# Substitutions in a minibinder against a head-tail adaptor protein

The target was the head-tail adaptor protein from Chloroflexota.

Target sequence: MRINDKPINPGELRTPITLKKRTVTTDAGGFKTEVYTNVATVYARWQNAHGREVWTADMAGAIAPATVLIRYLADIDESWVVDKNGEIFEIVSIDNIMERNEYLEIKVKRLKAG

Starting binder: EPEVTAEELLELLEEGAFEIRKQPNINQYFIFVKYEGKKYVLDLYINGKGDIDFNVINEETGDSIEFTYEEKKELRKKLKKVLKKFLEAQ

Predicted complex (target, then binder):
Amino acid sequence: MRINDKPINPGELRTPITLKKRTVTTDAGGFKTEVYTNVATVYARWQNAHGREVWTADMAGAIAPATVLIRYLADIDESWVVDKNGEIFEIVSIDNIMERNEYLEIKVKRLKAG
Amino acid sequence: EPEVTAEELLELLEEGAFEIRKQPNINQYFIFVKYEGKKYVLDLYINGKGDIDFNVINEETGDSIEFTYEEKKELRKKLKKVLKKFLEAQ
Repeated sequence: MRINDKPINPGELRTPITLKKRTVTTDAGGFKTEVYTNVATVYARWQNAHGREVWTADMAGAIAPATVLIRYLADIDESWVVDKNGEIFEIVSIDNIMERNEYLEIKVKRLKAG
Repeated sequence: EPEVTAEELLELLEEGAFEIRKQPNINQYFIFVKYEGKKYVLDLYINGKGDIDFNVINEETGDSIEFTYEEKKELRKKLKKVLKKFLEAQ
């Protein structure tokens, strides 16, 4: 069961991350180019899975999953990325906790082998 | 290593020794202060009724600074004034 079974402590939101939007543009020659644009820097609760969930089938190999908690942001979707200290993570899922528009729980995975 | 106190933060806020940055989401602001060579960010989330939820973070260590109930109450009052002046100046 993966419902929120603990009260959220705002003081735990202390890890800075940068949310970036990924867009595809078409240049004059018709080529598609991906562009990352900084949207916001926010403080998050960052919980790495390495020491706890270790290597499940969904998370095995070179992918390092983490669960990220932030205050609610409109318009975020799974095409965005999370930059933590220069390391890019892809968004796997976004949960609006209890649909209250107060906090988002975001599951991420490392974008590339480091 | 000693962190900034609520009294010191109140003095910095009163003196205008800070920088405010509005985040693109609707009710979130950062207030940056420096004290004795240390950098702090006040992470402000404001609901539609004007109630402030805030956290103070040492940018170098990542640690949140804890305050007593009365200290938080005084800080919230000051932060409301600071934010009101910021918004009126926009």

Nothing here was measured experimentally; structures and binding effects alike were computational predictions.

## Isoleucine in place of Gln23, glutamate in place of Asp53

The starting design was the first reference. It could not be placed reliably on the target, so its loop residue Gln23 and fourth-strand Asp53 had no assignable partners. Isoleucine and glutamate in their places produced looser predicted binding. The variant's placement was also uncertain, leaving no contacts to explain the loss.

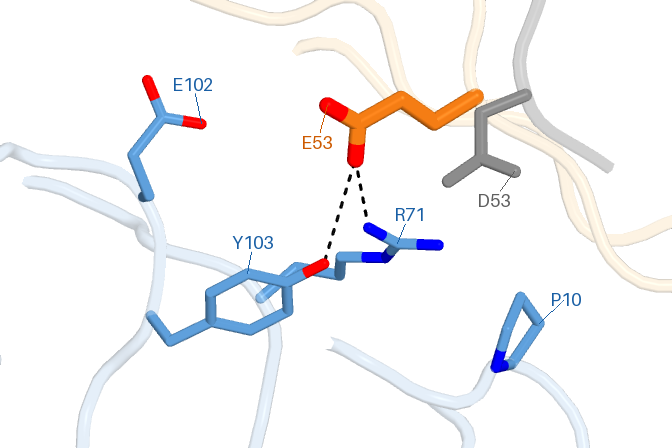
Glutamate (orange) in place of binder Asp53 (gray), with target Pro10, Arg71, Glu102 and Tyr103 in blue. In every panel, a dashed line is a polar contact in that particular model; only those that persist from model to model count as bonds in the text.

## Valine in place of Asn25

Valine in place of Asn25 put a hydrophobic group in a binder loop whose contacts were unknown. Against the reference, its predicted binding was judged worse. No dependable arrangement emerged to suggest why.

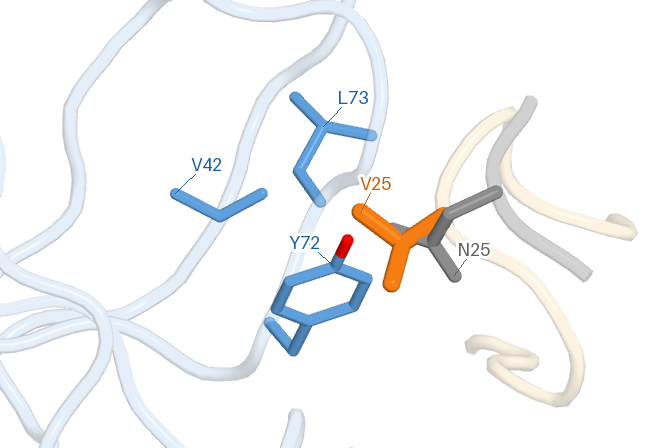
Valine in place of binder Asn25, with target Val42, Tyr72 and Leu73.

## Valine in place of Glu59

Glu59 lay in another binder loop, likewise without defined partners. Carrying valine there, the binder was impaired in predicted binding. Its position on the target remained unresolved, and the starting design stayed the reference.

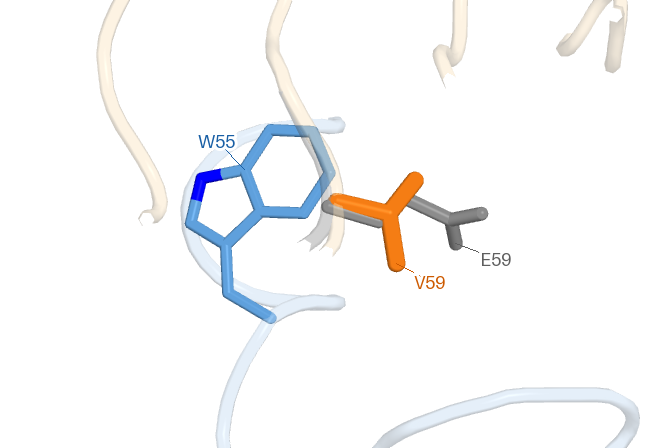
Valine in place of binder Glu59, with target Trp55 and the old binder laid onto the new pose.

## Histidine in place of Phe30

Histidine in place of Phe30 changed a ring on the binder's second strand that had no established contacts. The predicted effect was beneficial, and this variant became the reference. The binder now took a defined position, with His30 against target Thr41 and Tyr43. A smaller, more polar ring may have suited these hydroxyl-bearing neighbors better.

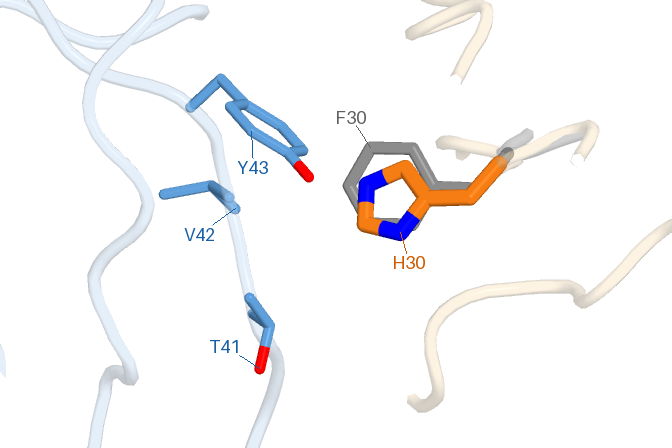
Histidine in place of binder Phe30, with target Thr41, Val42 and Tyr43.

## Glutamate in place of Gly62

Binder loop residue Gly62 hydrogen-bonded through its backbone to target Arg14. Glutamate in its place produced tighter predicted binding than the reference and was kept. Glu62 preserved that bond and also rested against target Pro16, although binder Ile26 lost its contact with target Ala40. The side chain probably helped by supplying packing surface that glycine lacked.

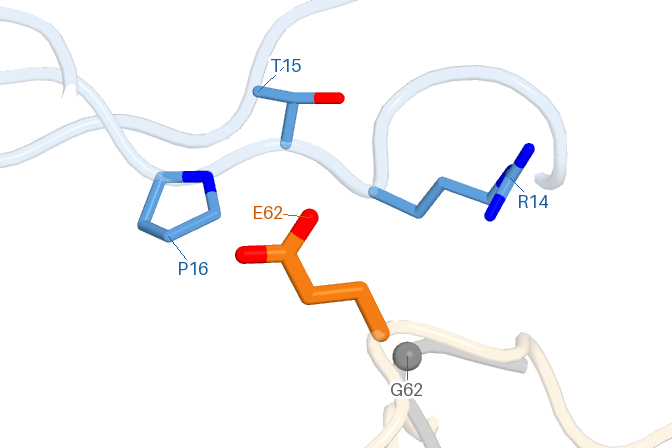
Glutamate in place of binder Gly62, with target Arg14, Thr15 and Pro16.

## Valine in place of Asn25, alongside His30 and Glu62

In this reference, binder Asn25 made no lasting contact with the target. With valine in its place, predicted binding was judged far worse. The binder could no longer be positioned reliably, so contacts offered no explanation. Asparagine tolerates backbone conformations that valine resists, and the loop may have needed one.

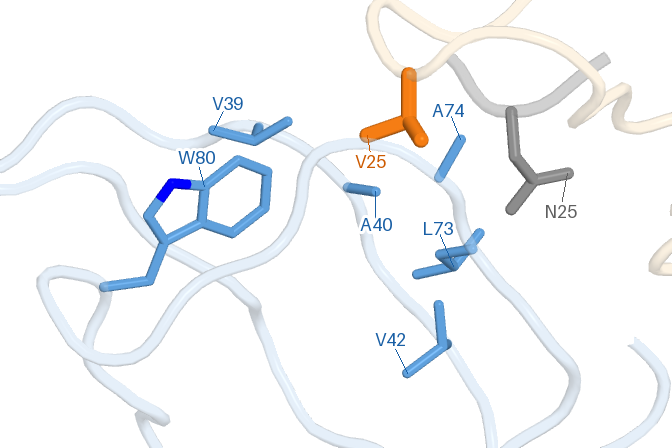
Valine in place of binder Asn25, with target Val39, Ala40, Leu73 and Trp80.

## Serine in place of Pro24, glutamate in place of Asp53

Binder loop residue Pro24 grazed target Val39 and Ala40, while Asp53 lay against target Pro10 and formed a salt bridge with target Arg71. Carrying serine and glutamate at these positions, the binder was improved in predicted binding and became the reference. Ser24 made the same faint contacts. Glu53 kept the salt bridge and packed against Arg71 instead of Pro10. Either its longer reach or a freer loop could have helped, but the effects were not separated.

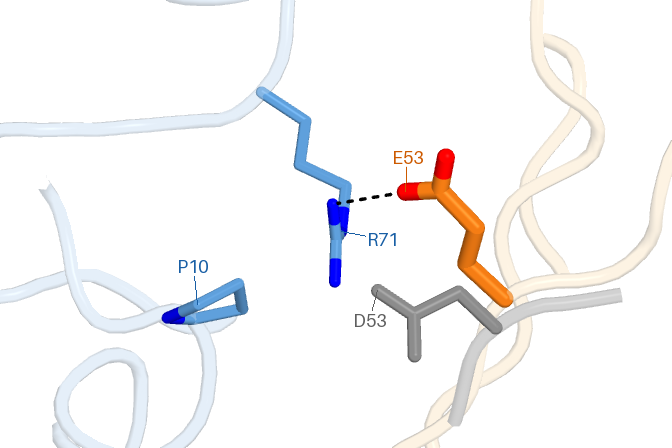
Glutamate in place of binder Asp53, with target Pro10 and Arg71.

## Valine in place of Asn25, alongside Ser24

Valine went in place of binder Asn25, which now followed a serine and still had no steady target partner. The predicted effect was strongly detrimental relative to the reference. Val25 did reach target Leu73, but that hydrophobic contact apparently failed to repay some other cost, perhaps loop strain.

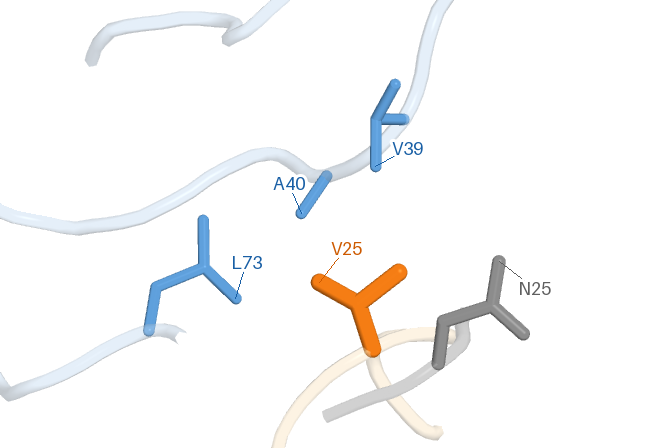
Valine in place of binder Asn25, with target Val39, Ala40 and Leu73.

## Threonine in place of Asn55, glycine in place of Glu62, alanine in place of Ser64

The binder's fourth-strand Asn55 and loop Ser64 both leaned on target Gly11, with Ser64 also hydrogen-bonding to its backbone. Glu62 engaged target Arg14 and Pro16. Threonine, glycine and alanine at 55, 62 and 64 produced much looser predicted binding than the reference. Thr55 bonded to the backbone of target Pro10, but Gly62 only brushed Arg14, and Ala64 scarcely met Gly11 and Arg14. Losing the loop's hydrogen bonds and packing was a plausible cause, though no single substitution could be blamed.

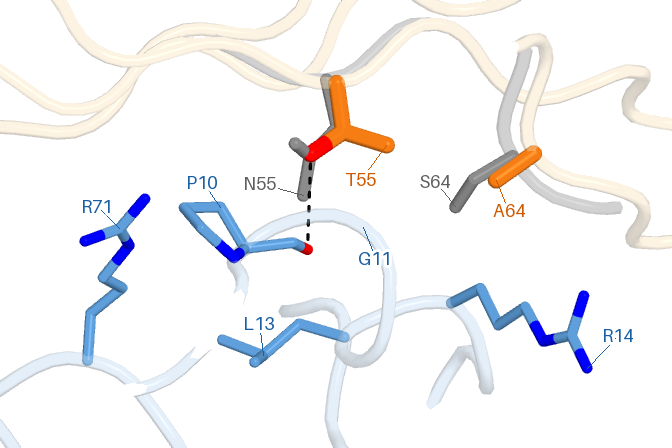
Threonine and alanine in place of binder Asn55 and Ser64, with target Pro10, Gly11, Leu13 and Arg14.

## Threonine in place of Gln28

Gln28, on the binder's second strand, made only glancing contact with target Val42 and Arg71. The threonine variant was judged better in predicted binding and replaced the reference. Thr28 had no persistent target partner, so contacts did not explain the gain. Threonine's preference for strands may have steadied the binder's own sheet.

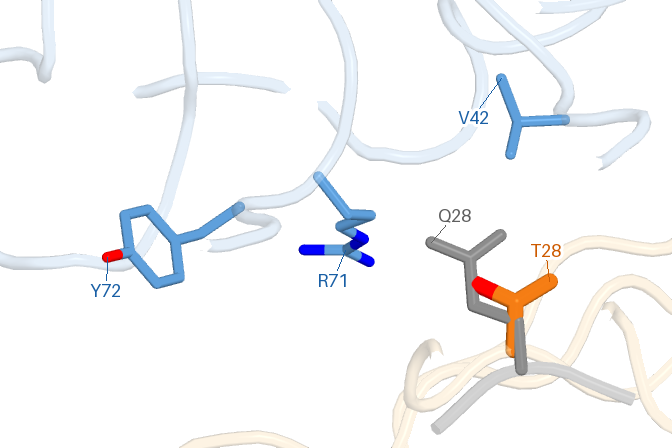
Threonine in place of binder Gln28, with target Val42, Arg71 and Tyr72.

## Lysine in place of Asn55, tyrosine in place of Asp63

Binder Asn55 now sat against target Gly11 and hydrogen-bonded to the backbone there and at Leu13. Binder loop residue Asp63 lightly touched target Arg14. Carrying lysine and tyrosine in their places, the binder was severely impaired in predicted binding relative to the reference. It lost its defined placement. Lysine may have been too long to reproduce asparagine's bonds, while tyrosine removed a negative charge near Arg14; either could have mattered.

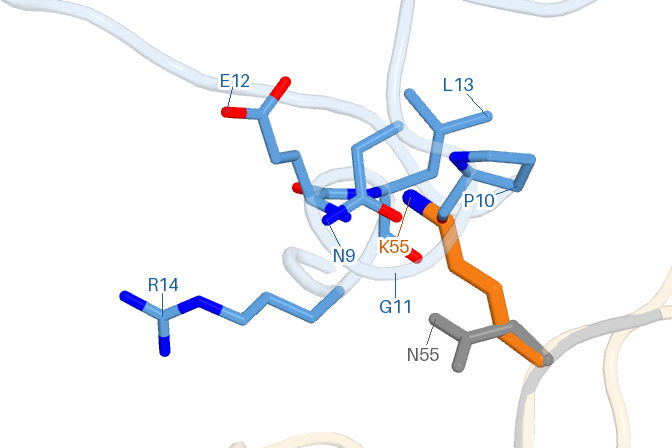
Lysine in place of binder Asn55, laid onto the earlier design's pose, with target Pro10, Gly11, Leu13 and Arg14.

## Valine in place of Asn25, glycine in place of Ile26, isoleucine in place of Leu44

This variant put valine, glycine and isoleucine at binder positions 25, 26 and 44. Loop residue Ile26 had rested on target Ala40 and Leu73, whereas Asn25 and third-strand Leu44 had no regular target contacts. The predicted verdict was beneficial, and all three were carried forward.

Val25 packed against target Val39 and Asp75, Gly26 just skimmed Leu73, and binder Gln23 gained packing on target Thr41. Since valine alone had repeatedly fared worse, the neighboring glycine may have given it the room or flexibility to fit. A contribution from Ile44 could not be excluded.

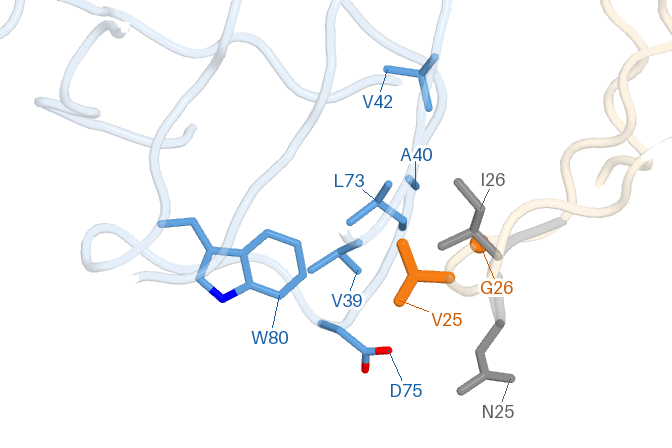
Valine and glycine in place of binder Asn25 and Ile26, with target Val39, Ala40, Leu73 and Asp75.

## Tyrosine in place of His30

Binder His30 lay against target Thr41 and Tyr43. Tyrosine in its place produced much looser predicted binding than the reference. Tyr30 retained the Tyr43 contact but traded packing on Thr41 for a hydrogen bond to its backbone. Binder Gln23 shifted its packing from Thr41 to target Ala40, and binder Val25 lost target Asp75. Together with the phenylalanine result, this suggested that a six-membered ring fitted poorly here.

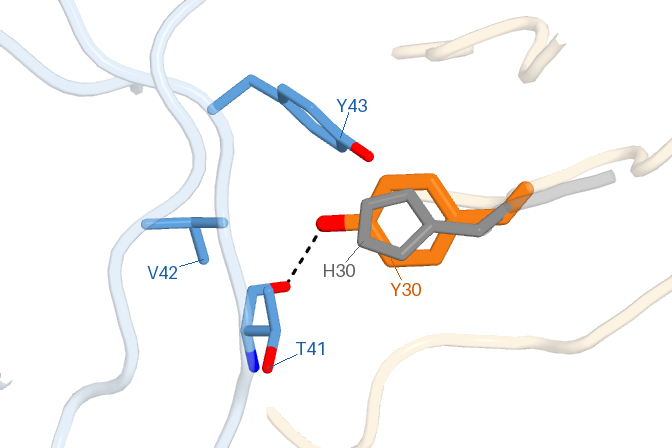
Tyrosine in place of binder His30, with target Thr41, Val42 and Tyr43.

## Tyrosine in place of Ser24

By this stage, binder Ser24 hydrogen-bonded to the backbone of target Val39. Against the reference, the tyrosine variant's predicted binding was judged worse. Tyr24 merely grazed Val39, and binder Val25 came away from target Asp75. The bulky ring probably could not put its hydroxyl where serine's had been.

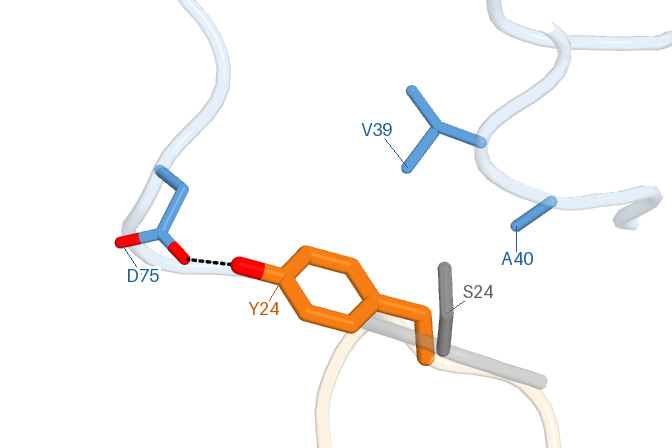
Tyrosine in place of binder Ser24, with target Val39, Ala40 and Asp75.

## Aspartate in place of Gln23

Binder Gln23 packed against target Thr41 and hydrogen-bonded to its backbone. Carrying aspartate instead, the binder was greatly impaired in predicted binding relative to the reference. Asp23 still bonded to that backbone but packed against target Ala40, and the contact between binder Val25 and target Asp75 disappeared. The shorter, charged side chain may have pulled the loop out of position.

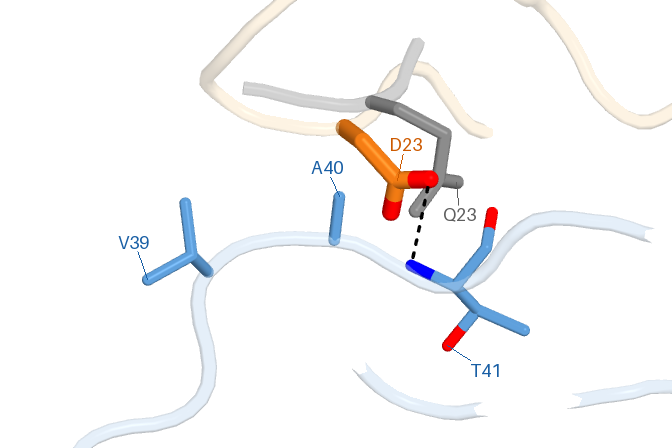
Aspartate in place of binder Gln23, with target Val39, Ala40 and Thr41.

## Arginine in place of Gln23, glycine in place of Asp43, threonine in place of Glu53

Arginine, glycine and threonine replaced binder Gln23, third-strand Asp43 and Glu53, which had engaged target Thr41, Tyr43 and Arg71, respectively. The predicted effect was strongly detrimental, and the reference stood. The variant had no trustworthy placement. Removing two acids, including Arg71's salt-bridge partner, while adding a positive charge plausibly suited this arginine-bearing surface badly, but individual effects were unresolved.

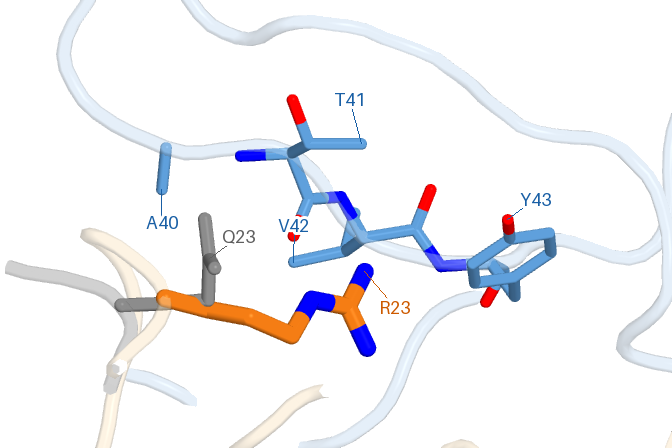
Arginine in place of binder Gln23, laid onto the earlier design's pose, with target Ala40, Thr41, Val42 and Tyr43.

## The final design and what the predictions favored

The best design carried Ser24, Val25, Gly26, Thr28, His30, Ile44, Glu53 and Glu62. It was predicted to bind far better than the start, with a confidently modelled interface.

Final binder: EPEVTAEELLELLEEGAFEIRKQSVGNTYHIFVKYEGKKYVLDIYINGKGDIEFNVINEETEDSIEFTYEEKKELRKKLKKVLKKFLEAQ

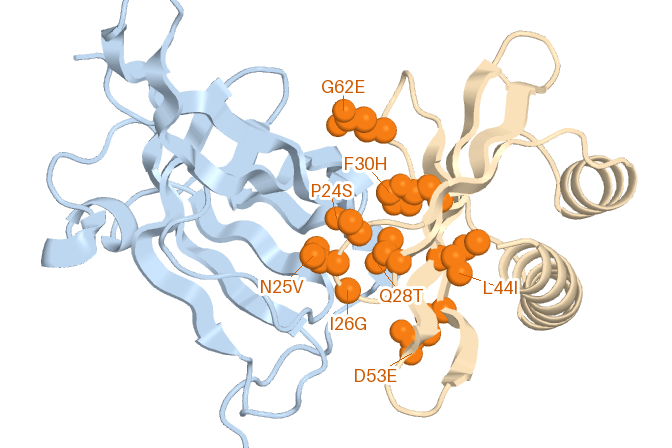
The final complex, with the target pale blue, the binder pale orange and side chains differing from the start as orange spheres.

Along target Val39 to Tyr43, the predictions favored polar side chains of the appropriate size. Histidine at binder position 30 outperformed both larger rings, while Gln23 and Ser24 bonded to the target backbone. Binder Val41, Asp43 and Ile57 joined His30 around target Tyr43. Hydrophobic Val25 was favored only in the company of Gly26 and Ile44.

At the target's arginines, the favored design offered acids: Glu53 formed a salt bridge with Arg71, and Asp63 with Arg14, supported by packing from binder Tyr45 and Ile57, respectively. Binder Glu62 held Arg14 through its backbone and covered target Pro16. Small polar side chains served the nearby target backbone, with binder Asn55 bonding to Pro10 and Leu13, and binder Ser64 to Gly11.

The predictions argued against larger rings at binder position 30, tyrosine at 24, aspartate at 23 and valine at 25 beside Ile26. They also disfavored combinations that stripped away the binder's interface acids or its small hydrogen-bonding side chains.